# Editing an antibody against a DNA ligase BRCT domain

The starting design was an antibody Fv modelled against a largely loop-covered face of the BRCT domain of DNA ligase from Protochlamydia amoebophila.

Target sequence: FTNHAFQGKIFVLTGSLEHYTRQSAASLIKERGGKVSDSVSRKTNYVVAGAEPGSKLDKARTLGIPVLNEKEFISLCH

Starting design: VH: EVTLKESGPALVKPTQTLTLTCTFSGFSLTTDNIGVGWIRQPPGKALEWLANIYLDDEKFYNPSLKNRLTISKDTSKNQVVLTMTNMDPVDTATYYCARSLSVLFSVWGQGTMVTVSS VL: DIQMTQSPSSLSASVGDRVTITCLASEDINGRLAWYQQKPGKAPKLLIYAARNLQSGVPSRFSGSGSGTDYTLTISSLQPEDFATYYCQQGDWSSSTFGGGTKVEIK

Structure prediction before any mutation:
Amino acid sequence: FTNHAFQGKIFVLTGSLEHYTRQSAASLIKERGGKVSDSVSRKTNYVVAGAEPGSKLDKARTLGIPVLNEKEFISLCH
Amino acid sequence: EVTLKESGPALVKPTQTLTLTCTFSGFSLTTDNIGVGWIRQPPGKALEWLANIYLDDEKFYNPSLKNRLTISKDTSKNQVVLTMTNMDPVDTATYYCARSLSVLFSVWGQGTMVTVSS
Amino acid sequence: DIQMTQSPSSLSASVGDRVTITCLASEDINGRLAWYQQKPGKAPKLLIYAARNLQSGVPSRFSGSGSGTDYTLTISSLQPEDFATYYCQQGDWSSSTFGGGTKVEIK
């Protein structure tokens, strides 16, 4: 089986995760067919917010984009 | 304060083209990923999405109605226009415009009732 | 086309009751689910976005939950001003679909 859990889905990472670097979180997304973007837009599927998230979290809330904490994000990876 | 207001005819004859204008204030289609959408509601029935338009002029239509719908914008006037061709009595509804955040309709106009009758 | 099946179509309840409304999507909608309240003669009002987030100014007795295809709106203790019709809505940047509505009436 090929892992396609995030096929066609766009993520934005913001803030600092506790157990993953930005690079390792991005790898988890890409390995599952997802894409990582540097900016939040109406086309963003998820924002993964760690500690001290910046304006990207505010934009996600303004646009109604689902926001995941680290635990919720890792849960989606399984 | 974000507001939207629908304007257009209250009565349309079958086969005619309906043109509705949404005039809005408190936001602009020249900033951010914000759009305007149109939703209708026949009396006593459910909401039905019609169309969205965004800053980059991307336009999206309800597939069942796309051959009858045209949406356009005039950003200098803070207006969005919806045109619906070949009106029929089943199209009698309240028509709303609303500010779209992605596809969420965060602020709605009061709606305008359009009756299609000979 | 994504279909949204909302249930029940109507219910009767008393002030203070716990009310649960469900919405089923024909495919995974990735948590992009909103709930709206509509009172007679008025435009809908956004209550919940991204399945579980309360819109500013919405009382905490409203909550949303769910994932994948199954979503729920709960009113923990129904108030007189909550008698209304409720709609779920899914969408992405290219399309949007509303559920059929649930009318909540006084018992």
């Amino acid at each position: 089986f090929t892992n396609h859990a995030f096929q066609g889905k766009i993520f934005v990472l913001t803030g600092s995760l506790e157990h993953y670097t930005r690079q390792s979180a991005a790898s988890l997304i890409k390995e599952r067919g997802g894409k990582v973007s540097d900016s939040v837009s109406r086309k963003t599927n998820y924002v993964v917010a760690g500690a001290e998230p910046g304006s990207k979290l505010d934009k996600a809330r303004t646009l109604g984009i689902p926001v995941l904490n680290e635990k919720e994000f890792i849960s989606l990876c399984h | 304060e974000v507001t939207l207001k629908e304007s257009g005819p209250a009565l349309v004859k079958p086969t005619q083209t309906l043109t509705l204008t949404c005039t809005f204030s408190g936001f602009s289609l020249t900033t951010d990923n914000i759009g305007v959408g149109w939703i209708r509601q026949p009396p006593g029935k459910a909401l039905e999405w019609l169309a969205n338009i965004y800053l980059d002029d991307e336009k999206f239509y309800n597939p069942s109605l796309k051959n009858r719908l045209t949406i356009s914008k005039d950003t200098s006037k803070n207006q969005v226009v919806l045109t619906m061709t070949n009106m029929d009595p089943v199209d009698t509804a309240t028509y709303y415009c609303a500010r779209s955040l992605s596809v969420l309709f965060s602020v709605w106009g009061q709606g305008t009732m359009v009756t299609v009758s000979s | 086309d994504i279909q949204m099946t909302q249930s029940p179509s109507s219910l009767s309840a008393s002030v203070g009751d716990r009310v649960t409304i469900t919405c089923l999507a024909s495919e995974d909608i990735n948590g992009r689910l909103a709930w709206y309240q509509q009172k007679p003669g008025k435009a809908p009002k956004l209550l919940i976005y991204a399945a579980r987030n309360l819109q500013s100014g919405v009382p905490s007795r409203f909550s949303g939950s769910g994932s994948g295809t199954d979503y729920t709106l709960t009113i923990s203790s129904l108030q007189p001003e909550d008698f209304a019709t409720y709609y779920c809505q899914q969408g992405d940047w290219s399309s949007s679909t509303f559920g059929g509505g649930t009318k909540v009436e006084i018992k």

All structures and outcomes were computed by building and scoring models, and none was measured. Residues are numbered sequentially along each chain, without an antibody scheme.

The heavy chain surrounded target Arg42. Heavy-chain Asp56 and Glu58 formed salt bridges with it, while heavy-chain Asn33, Tyr54 and Ser102 packed against it. CDR-H3 also lay across target Leu63 and Gly64. The light chain covered target Lys43, Tyr46 and Pro66 and reached as far as Glu72. Each trial edited the best design so far, called the baseline.

## Trial 1: light-chain R52S

Light-chain Arg52, in CDR-L2, formed a salt bridge with target Glu72 and a hydrogen bond to the target Val67 backbone. Serine was predicted to bind worse. No reliable pose emerged, but a short, neutral side chain probably could not replace those interactions.

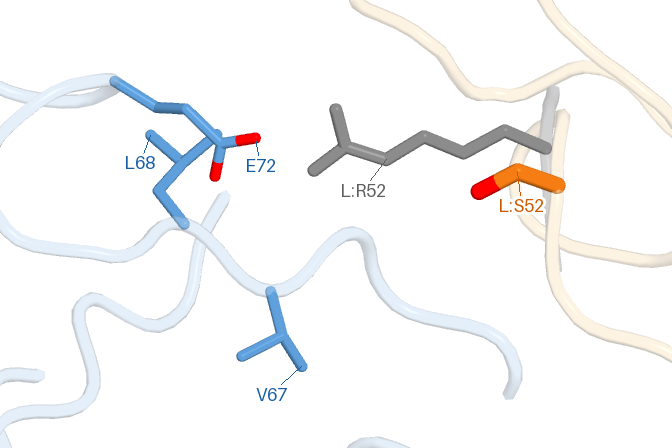
Light-chain R52S is shown with the old side chain gray, the new one orange, and target Val67, Leu68 and Glu72 blue. Dashes in these pictures mark polar contacts in a single prediction; the description keeps to bonds found in a majority of the models.

## Trial 2: heavy-chain E58W + light-chain A50L + W93I

Heavy-chain Glu58 paired with target Arg42 and Lys43, and light-chain Trp93 packed against both. Light-chain Ala50 grazed target Gly64 through Pro66. The variant ranked lower. Its placement was uncertain, and the lost negative charge was only one possible cause.

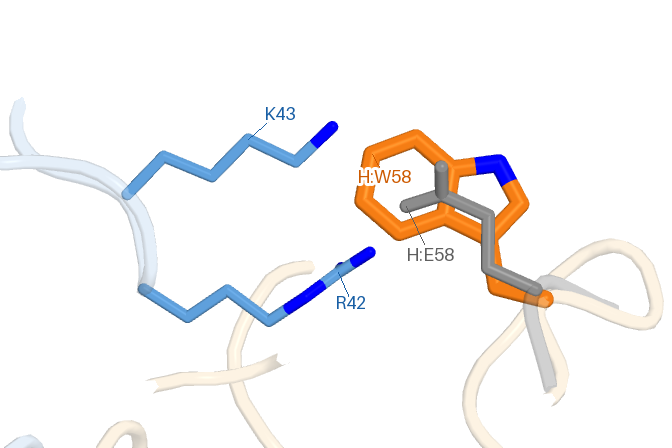
Heavy-chain E58W is overlaid on the baseline pose beside target Arg42 and Lys43.

## Trial 3: heavy-chain L101Y + S102E + light-chain R32D

Heavy-chain Leu101 touched target Leu63. Heavy-chain Ser102 and light-chain Arg32 hydrogen-bonded to the target backbone at Arg42, the latter also at Thr44. Replacing all three was predicted to be severely damaging. The pose was unresolved, although carboxylates would be poor substitutes for donors facing backbone carbonyls.

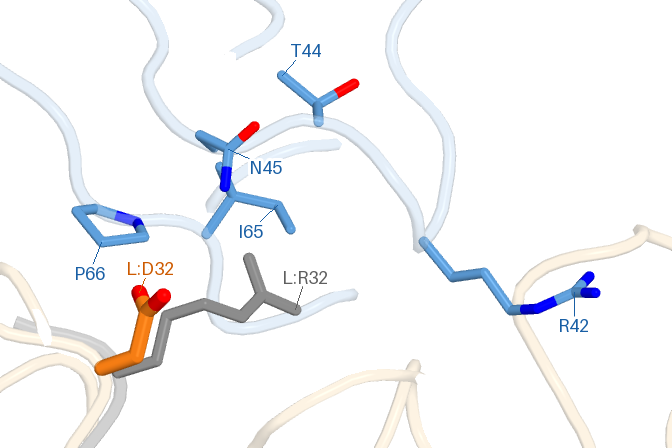
Light-chain R32D is overlaid on the baseline pose near target Arg42, Thr44 and Pro66.

## Trial 4: heavy-chain E58H

Heavy-chain Glu58, the CDR-H2 partner of target Arg42 and Lys43, was now changed alone. Histidine was far inferior by the score. Although no dependable pose resulted, the single edit suggested that these neighboring positive charges favored a carboxylate reaching both over a mostly neutral ring.

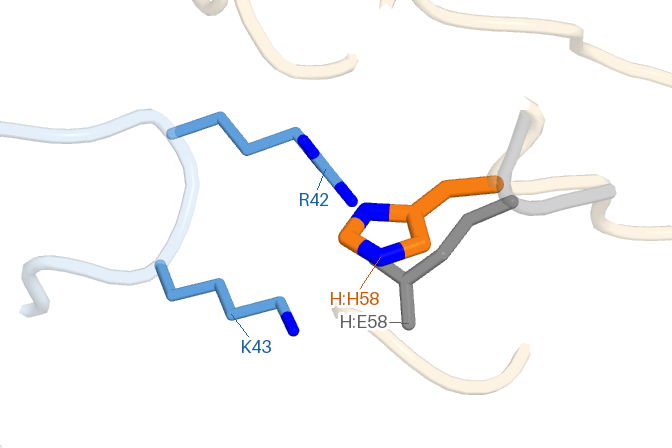
Heavy-chain E58H is overlaid on the baseline pose with target Arg42 and Lys43.

## Trial 5: heavy-chain N33D + L101G + light-chain R32M

Heavy-chain Asn33 touched target Ser41, Arg42 and Leu63, sharing the last with heavy-chain Leu101. Light-chain Arg32 bonded to the target backbone. The edits were predicted to be tolerated, without a gain, and were not kept.

Heavy-chain Asp33 met target Ser41 and Lys59, while the other two sites largely withdrew. New contacts from heavy-chain Ile34, Ser102 and Leu104 to target Leu63 may have compensated.

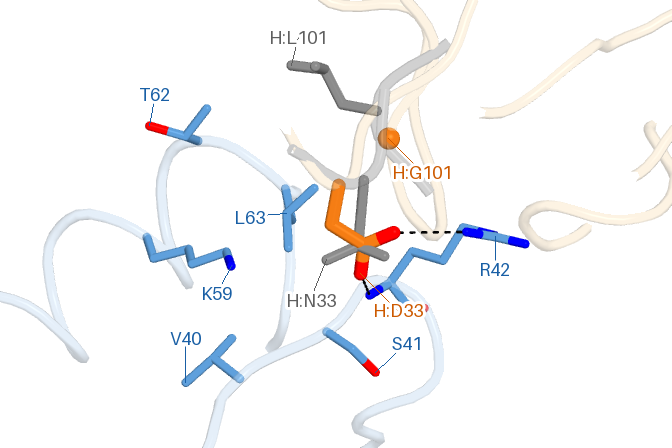
Heavy-chain N33D + L101G appear with target Ser41, Arg42, Lys59 and Leu63.

## Trial 6: heavy-chain S102Y + light-chain A50W

Heavy-chain Ser102 bonded to the target Arg42 backbone, and light-chain Ala50 lay just against target Gly64 through Pro66. The aromatic pair was predicted to bind worse. The model settled on no clear arrangement, so crowding at either small site remained a conjecture.

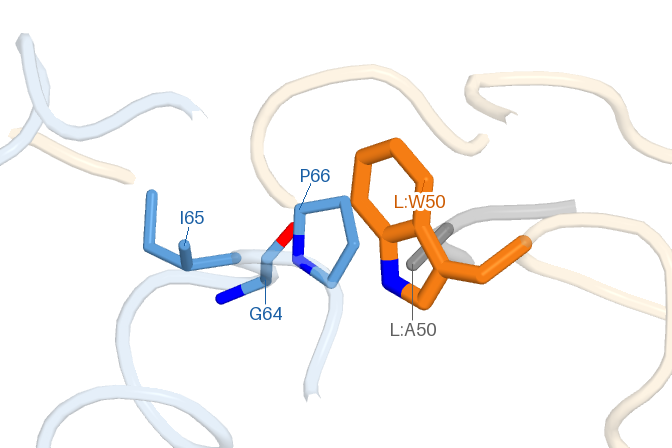
Light-chain A50W appears beside target Gly64, Ile65 and Pro66.

## Trial 7: heavy-chain E58D + F60L + light-chain R32S

Heavy-chain Glu58 bridged target Arg42 and Lys43, heavy-chain Phe60 made no lasting contact, and light-chain Arg32 engaged the target backbone and Pro66. This combination ranked lower and lacked a trustworthy pose. Aspartate retained the charge with less reach, which may have mattered, as may the loss of the arginine's hydrogen bonds.

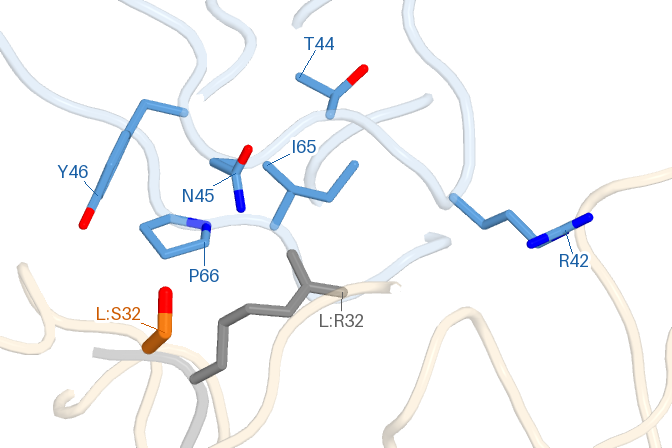
Light-chain R32S appears near target Arg42, Thr44 and Pro66.

## Trial 8: heavy-chain N33D + Y54W

Heavy-chain Asn33 in CDR-H1 and Tyr54 in CDR-H2 both packed against target Arg42. The modelled interface improved greatly, and both edits entered the baseline.

Heavy-chain Asp33 formed a salt bridge with that arginine and bonded to its backbone, while heavy-chain Trp54 maintained the packing. Heavy-chain Ser102 gained a backbone-to-backbone hydrogen bond with target Leu63. Added negative charge and a broader aromatic face plausibly suited arginine, but their contributions were not separated.

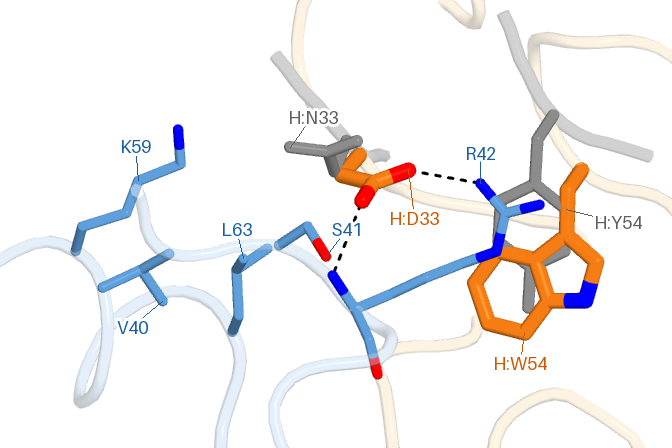
Heavy-chain N33D + Y54W appear with target Ser41, Arg42, Lys59 and Leu63.

## Trial 9: heavy-chain D33F

Heavy-chain Asp33 held target Arg42 by a salt bridge and a hydrogen bond. Phenylalanine was predicted to bind far worse. Its ring touched target Arg42, Lys59 and Leu63 but made neither polar interaction, and heavy-chain Ser102 lost its bond to target Leu63. Packing apparently could not replace charge pairing here.

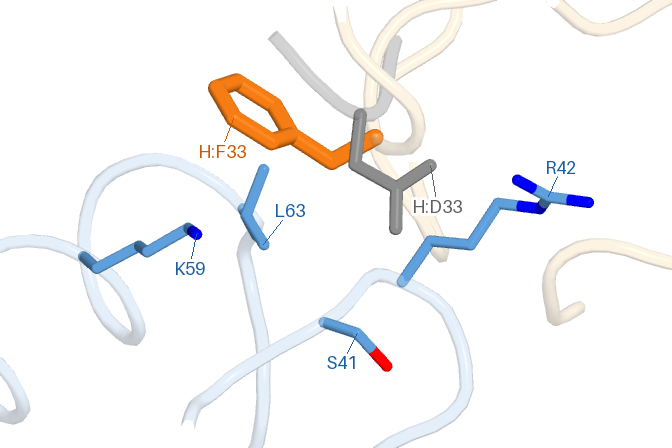
Heavy-chain D33F appears among target Ser41, Arg42, Lys59 and Leu63.

## Trial 10: heavy-chain L101S + S102E

In CDR-H3, heavy-chain Leu101 rested on target Leu63, and heavy-chain Ser102 bonded to the target backbone at Arg42 and Leu63. The variant ranked far lower, with no convincing pose. Lost hydrophobic contact or a long acid pressed against backbone could have been responsible.

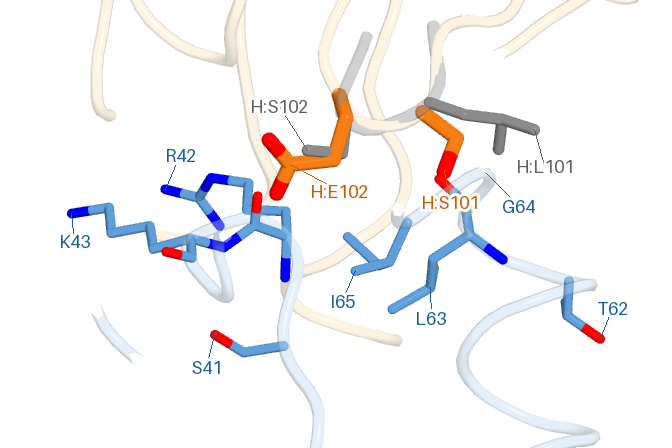
Heavy-chain L101S + S102E are overlaid on the baseline pose near target Arg42 and Leu63.

## Trial 11: heavy-chain D56T + S102D + light-chain R32Y

Heavy-chain Asp56 paired with target Arg42, and heavy-chain Ser102 bonded to its backbone. Light-chain Arg32 now only brushed target Asn45. These edits were predicted to be highly damaging. The complex could not be placed with confidence, leaving the removed salt bridge and the acid at heavy-chain position 102 as plausible causes.

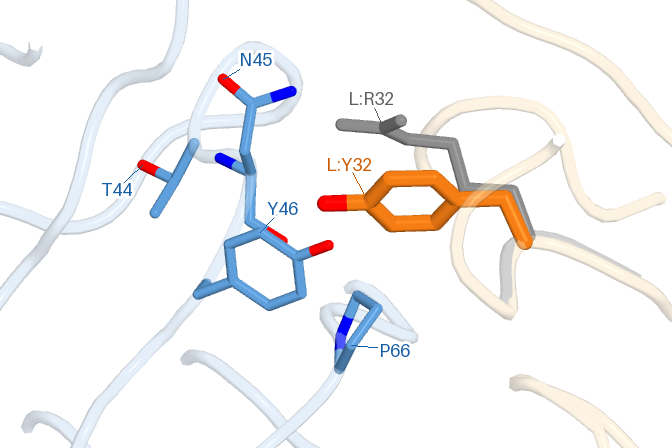
Light-chain R32Y is overlaid on the baseline pose near target Asn45, Tyr46 and Pro66.

## Trial 12: heavy-chain S102P + light-chain R32G + Y49L

Heavy-chain Ser102 bonded to the target backbone, light-chain Arg32 grazed target Asn45, and light-chain Tyr49, in the framework, covered target Gly64. The modelled interface deteriorated.

Proline, which has no hydrogen-bond donor, only packed against target Arg42 and Leu63. Light-chain Leu49 scarcely reached the target, and heavy-chain Asp33 switched its salt bridge from target Arg42 to Lys59. Any of these changes might have contributed.

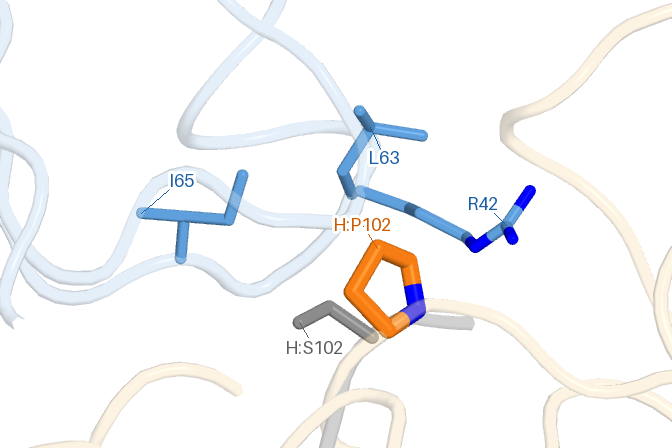
Heavy-chain S102P appears beside target Arg42, Leu63 and Ile65.

## Trial 13: light-chain G31L

Light-chain Gly31, in CDR-L1, had no persistent target contact. Leucine was far superior by the score and was carried forward. It packed against target Pro66, although heavy-chain Asp33 lost contact with target Leu63. The likely benefit was burial of the nonpolar proline ring, for which glycine had offered no side chain.

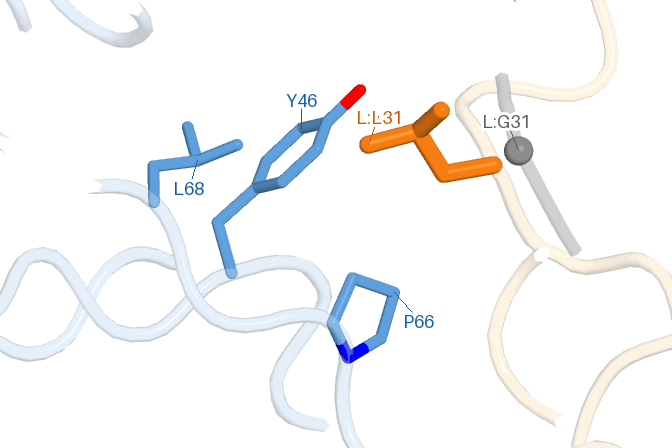
Light-chain G31L appears with target Tyr46, Pro66 and Leu68.

## Trial 14: light-chain N30Q + R32Y

Light-chain Asn30 hydrogen-bonded to target Tyr46, while light-chain Arg32 skimmed target Asn45 and Pro66. The pair ranked far lower.

The glutamine bonded to target Tyr46 and the Ala5 backbone, and the tyrosine engaged target Asn45, Tyr46 and Pro66. However, light-chain Leu31 no longer packed against target Pro66, a loss that may have outweighed the additions.

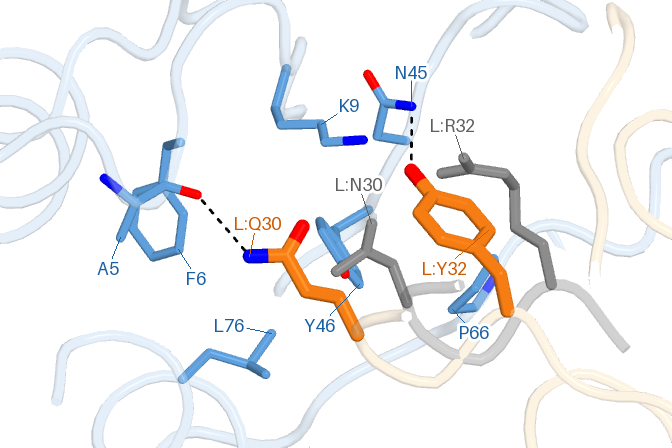
Light-chain N30Q + R32Y appear with target Ala5, Asn45, Tyr46 and Pro66.

## Trial 15: heavy-chain L104I + light-chain R32M

Heavy-chain Leu104 lightly touched target Gly64, as light-chain Arg32 did target Asn45 and Pro66. The variant was predicted to bind much worse.

Isoleucine remained peripheral and methionine packed against target Pro66. Elsewhere, heavy-chain Asp33 traded its salt bridge with target Arg42 for one with Lys59, and heavy-chain Ser102 lost its bond to target Leu63. The harm therefore seemed indirect.

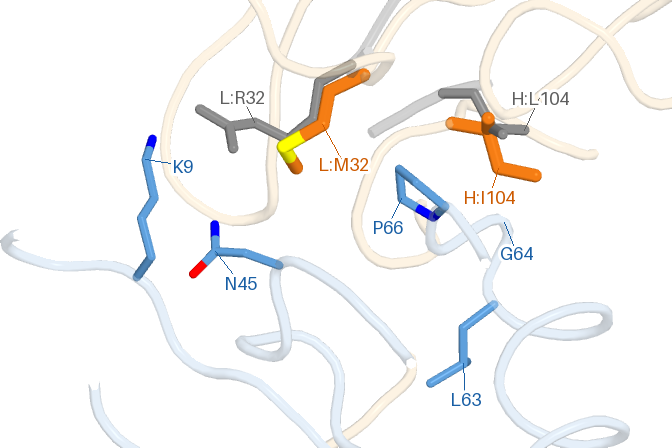
Heavy-chain L104I + light-chain R32M appear near target Asn45, Leu63, Gly64 and Pro66.

## Trial 16: heavy-chain L55H + V103Y + light-chain W93Y

Heavy-chain Leu55 and Val103 made glancing contacts with target Arg42 and Gly64, respectively. Light-chain Trp93 lay against target Arg42 and Lys43. The variant ranked higher and became the baseline.

Heavy-chain Tyr103 packed against target Gly64 and bonded to its backbone, while the other edited sites kept their contacts. Heavy-chain Asp33 added a salt bridge to target Lys59, although heavy-chain Ser102 lost its earlier hydrogen bonds. Tyrosine plausibly suited the exposed backbone at glycine, but no variant isolated it.

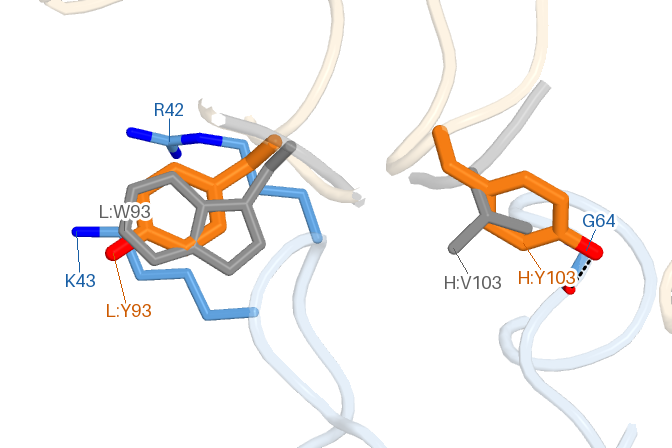
Heavy-chain V103Y + light-chain W93Y appear with target Arg42, Lys43 and Gly64.

## Trial 17: heavy-chain S102Y + light-chain A50N

Heavy-chain Ser102 now touched target Arg42 and bonded through its side chain to the target Leu63 backbone. Light-chain Ala50 rested on target Pro66. The modelled interface deteriorated sharply.

The new tyrosine and asparagine bonded to the target backbone at Thr44 and Gly64, respectively. Yet heavy-chain Tyr103 lost target Gly64 and light-chain Leu31 lost target Pro66, suggesting that the larger residues displaced useful neighbors.

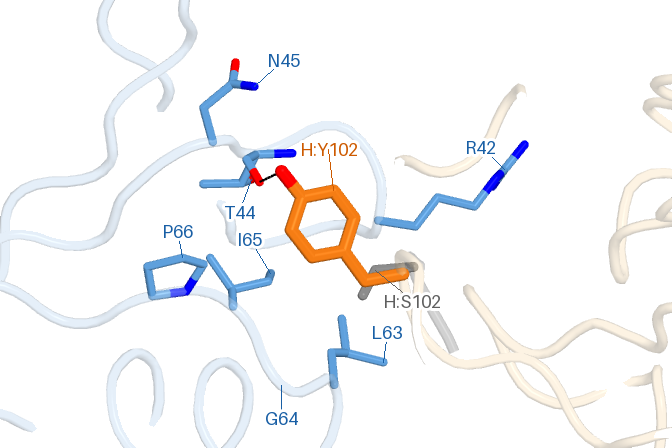
Heavy-chain S102Y appears among target Arg42, Thr44, Ile65 and Pro66.

## Trial 18: heavy-chain H55D + S100A + light-chain N30S

Heavy-chain His55 grazed target Arg42, heavy-chain Ser100 had no stable contact, and light-chain Asn30 bonded to target Tyr46. The variant ranked about level, so the baseline stayed.

The aspartate formed a salt bridge with target Arg42, the alanine remained out of contact, and the new serine bonded to target Lys9 and Tyr46. Repulsion between light-chain Arg32 and target Lys9, now close together, may have offset these gains.

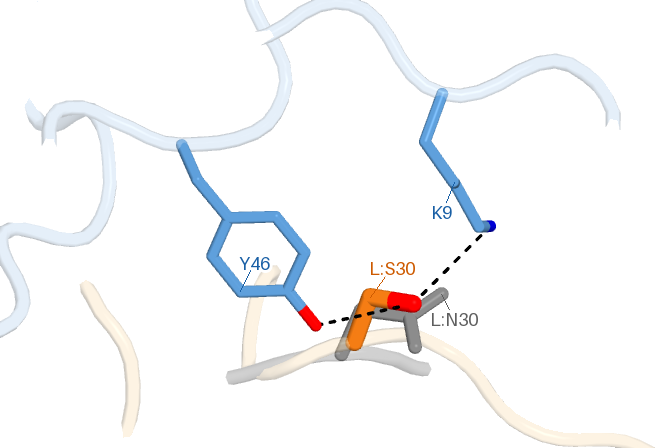
Light-chain N30S appears beside target Lys9 and Tyr46.

## The resulting design

The best design came from trial 16 and ranked far higher than the start, with a confidently modelled interface. It carried heavy-chain N33D + Y54W + L55H + V103Y and light-chain G31L + W93Y.

Final sequence: VH: EVTLKESGPALVKPTQTLTLTCTFSGFSLTTDDIGVGWIRQPPGKALEWLANIWHDDEKFYNPSLKNRLTISKDTSKNQVVLTMTNMDPVDTATYYCARSLSYLFSVWGQGTMVTVSS VL: DIQMTQSPSSLSASVGDRVTITCLASEDINLRLAWYQQKPGKAPKLLIYAARNLQSGVPSRFSGSGSGTDYTLTISSLQPEDFATYYCQQGDYSSSTFGGGTKVEIK

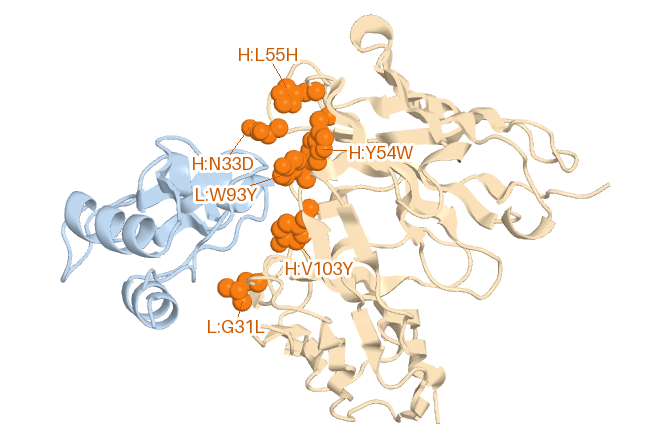
The final complex is shown with the target pale blue, the binder pale orange, and side chains that differ from the start as orange spheres.

## What the predictions favored

Around target Arg42 and Lys43, the predictions favored acids and aromatic rings. Heavy-chain Asp33, Asp56 and Glu58 supplied the charge, with single edits supporting positions 33 and 58, while heavy-chain Trp54 and light-chain Tyr93 supplied packing. Along the neighboring target loop, they favored hydrophobic light-chain Leu31 against target Pro66 and long, positive light-chain Arg52 reaching target Val67 and Glu72. Heavy-chain Tyr103 on target Gly64 was supported only as part of a group.

The changes to avoid were removing those salt bridges and adding contacts at the expense of established ones. Heavy-chain Ser102 and light-chain Ala50 appeared best left small: every variant replacing either ranked lower, although always with other edits present.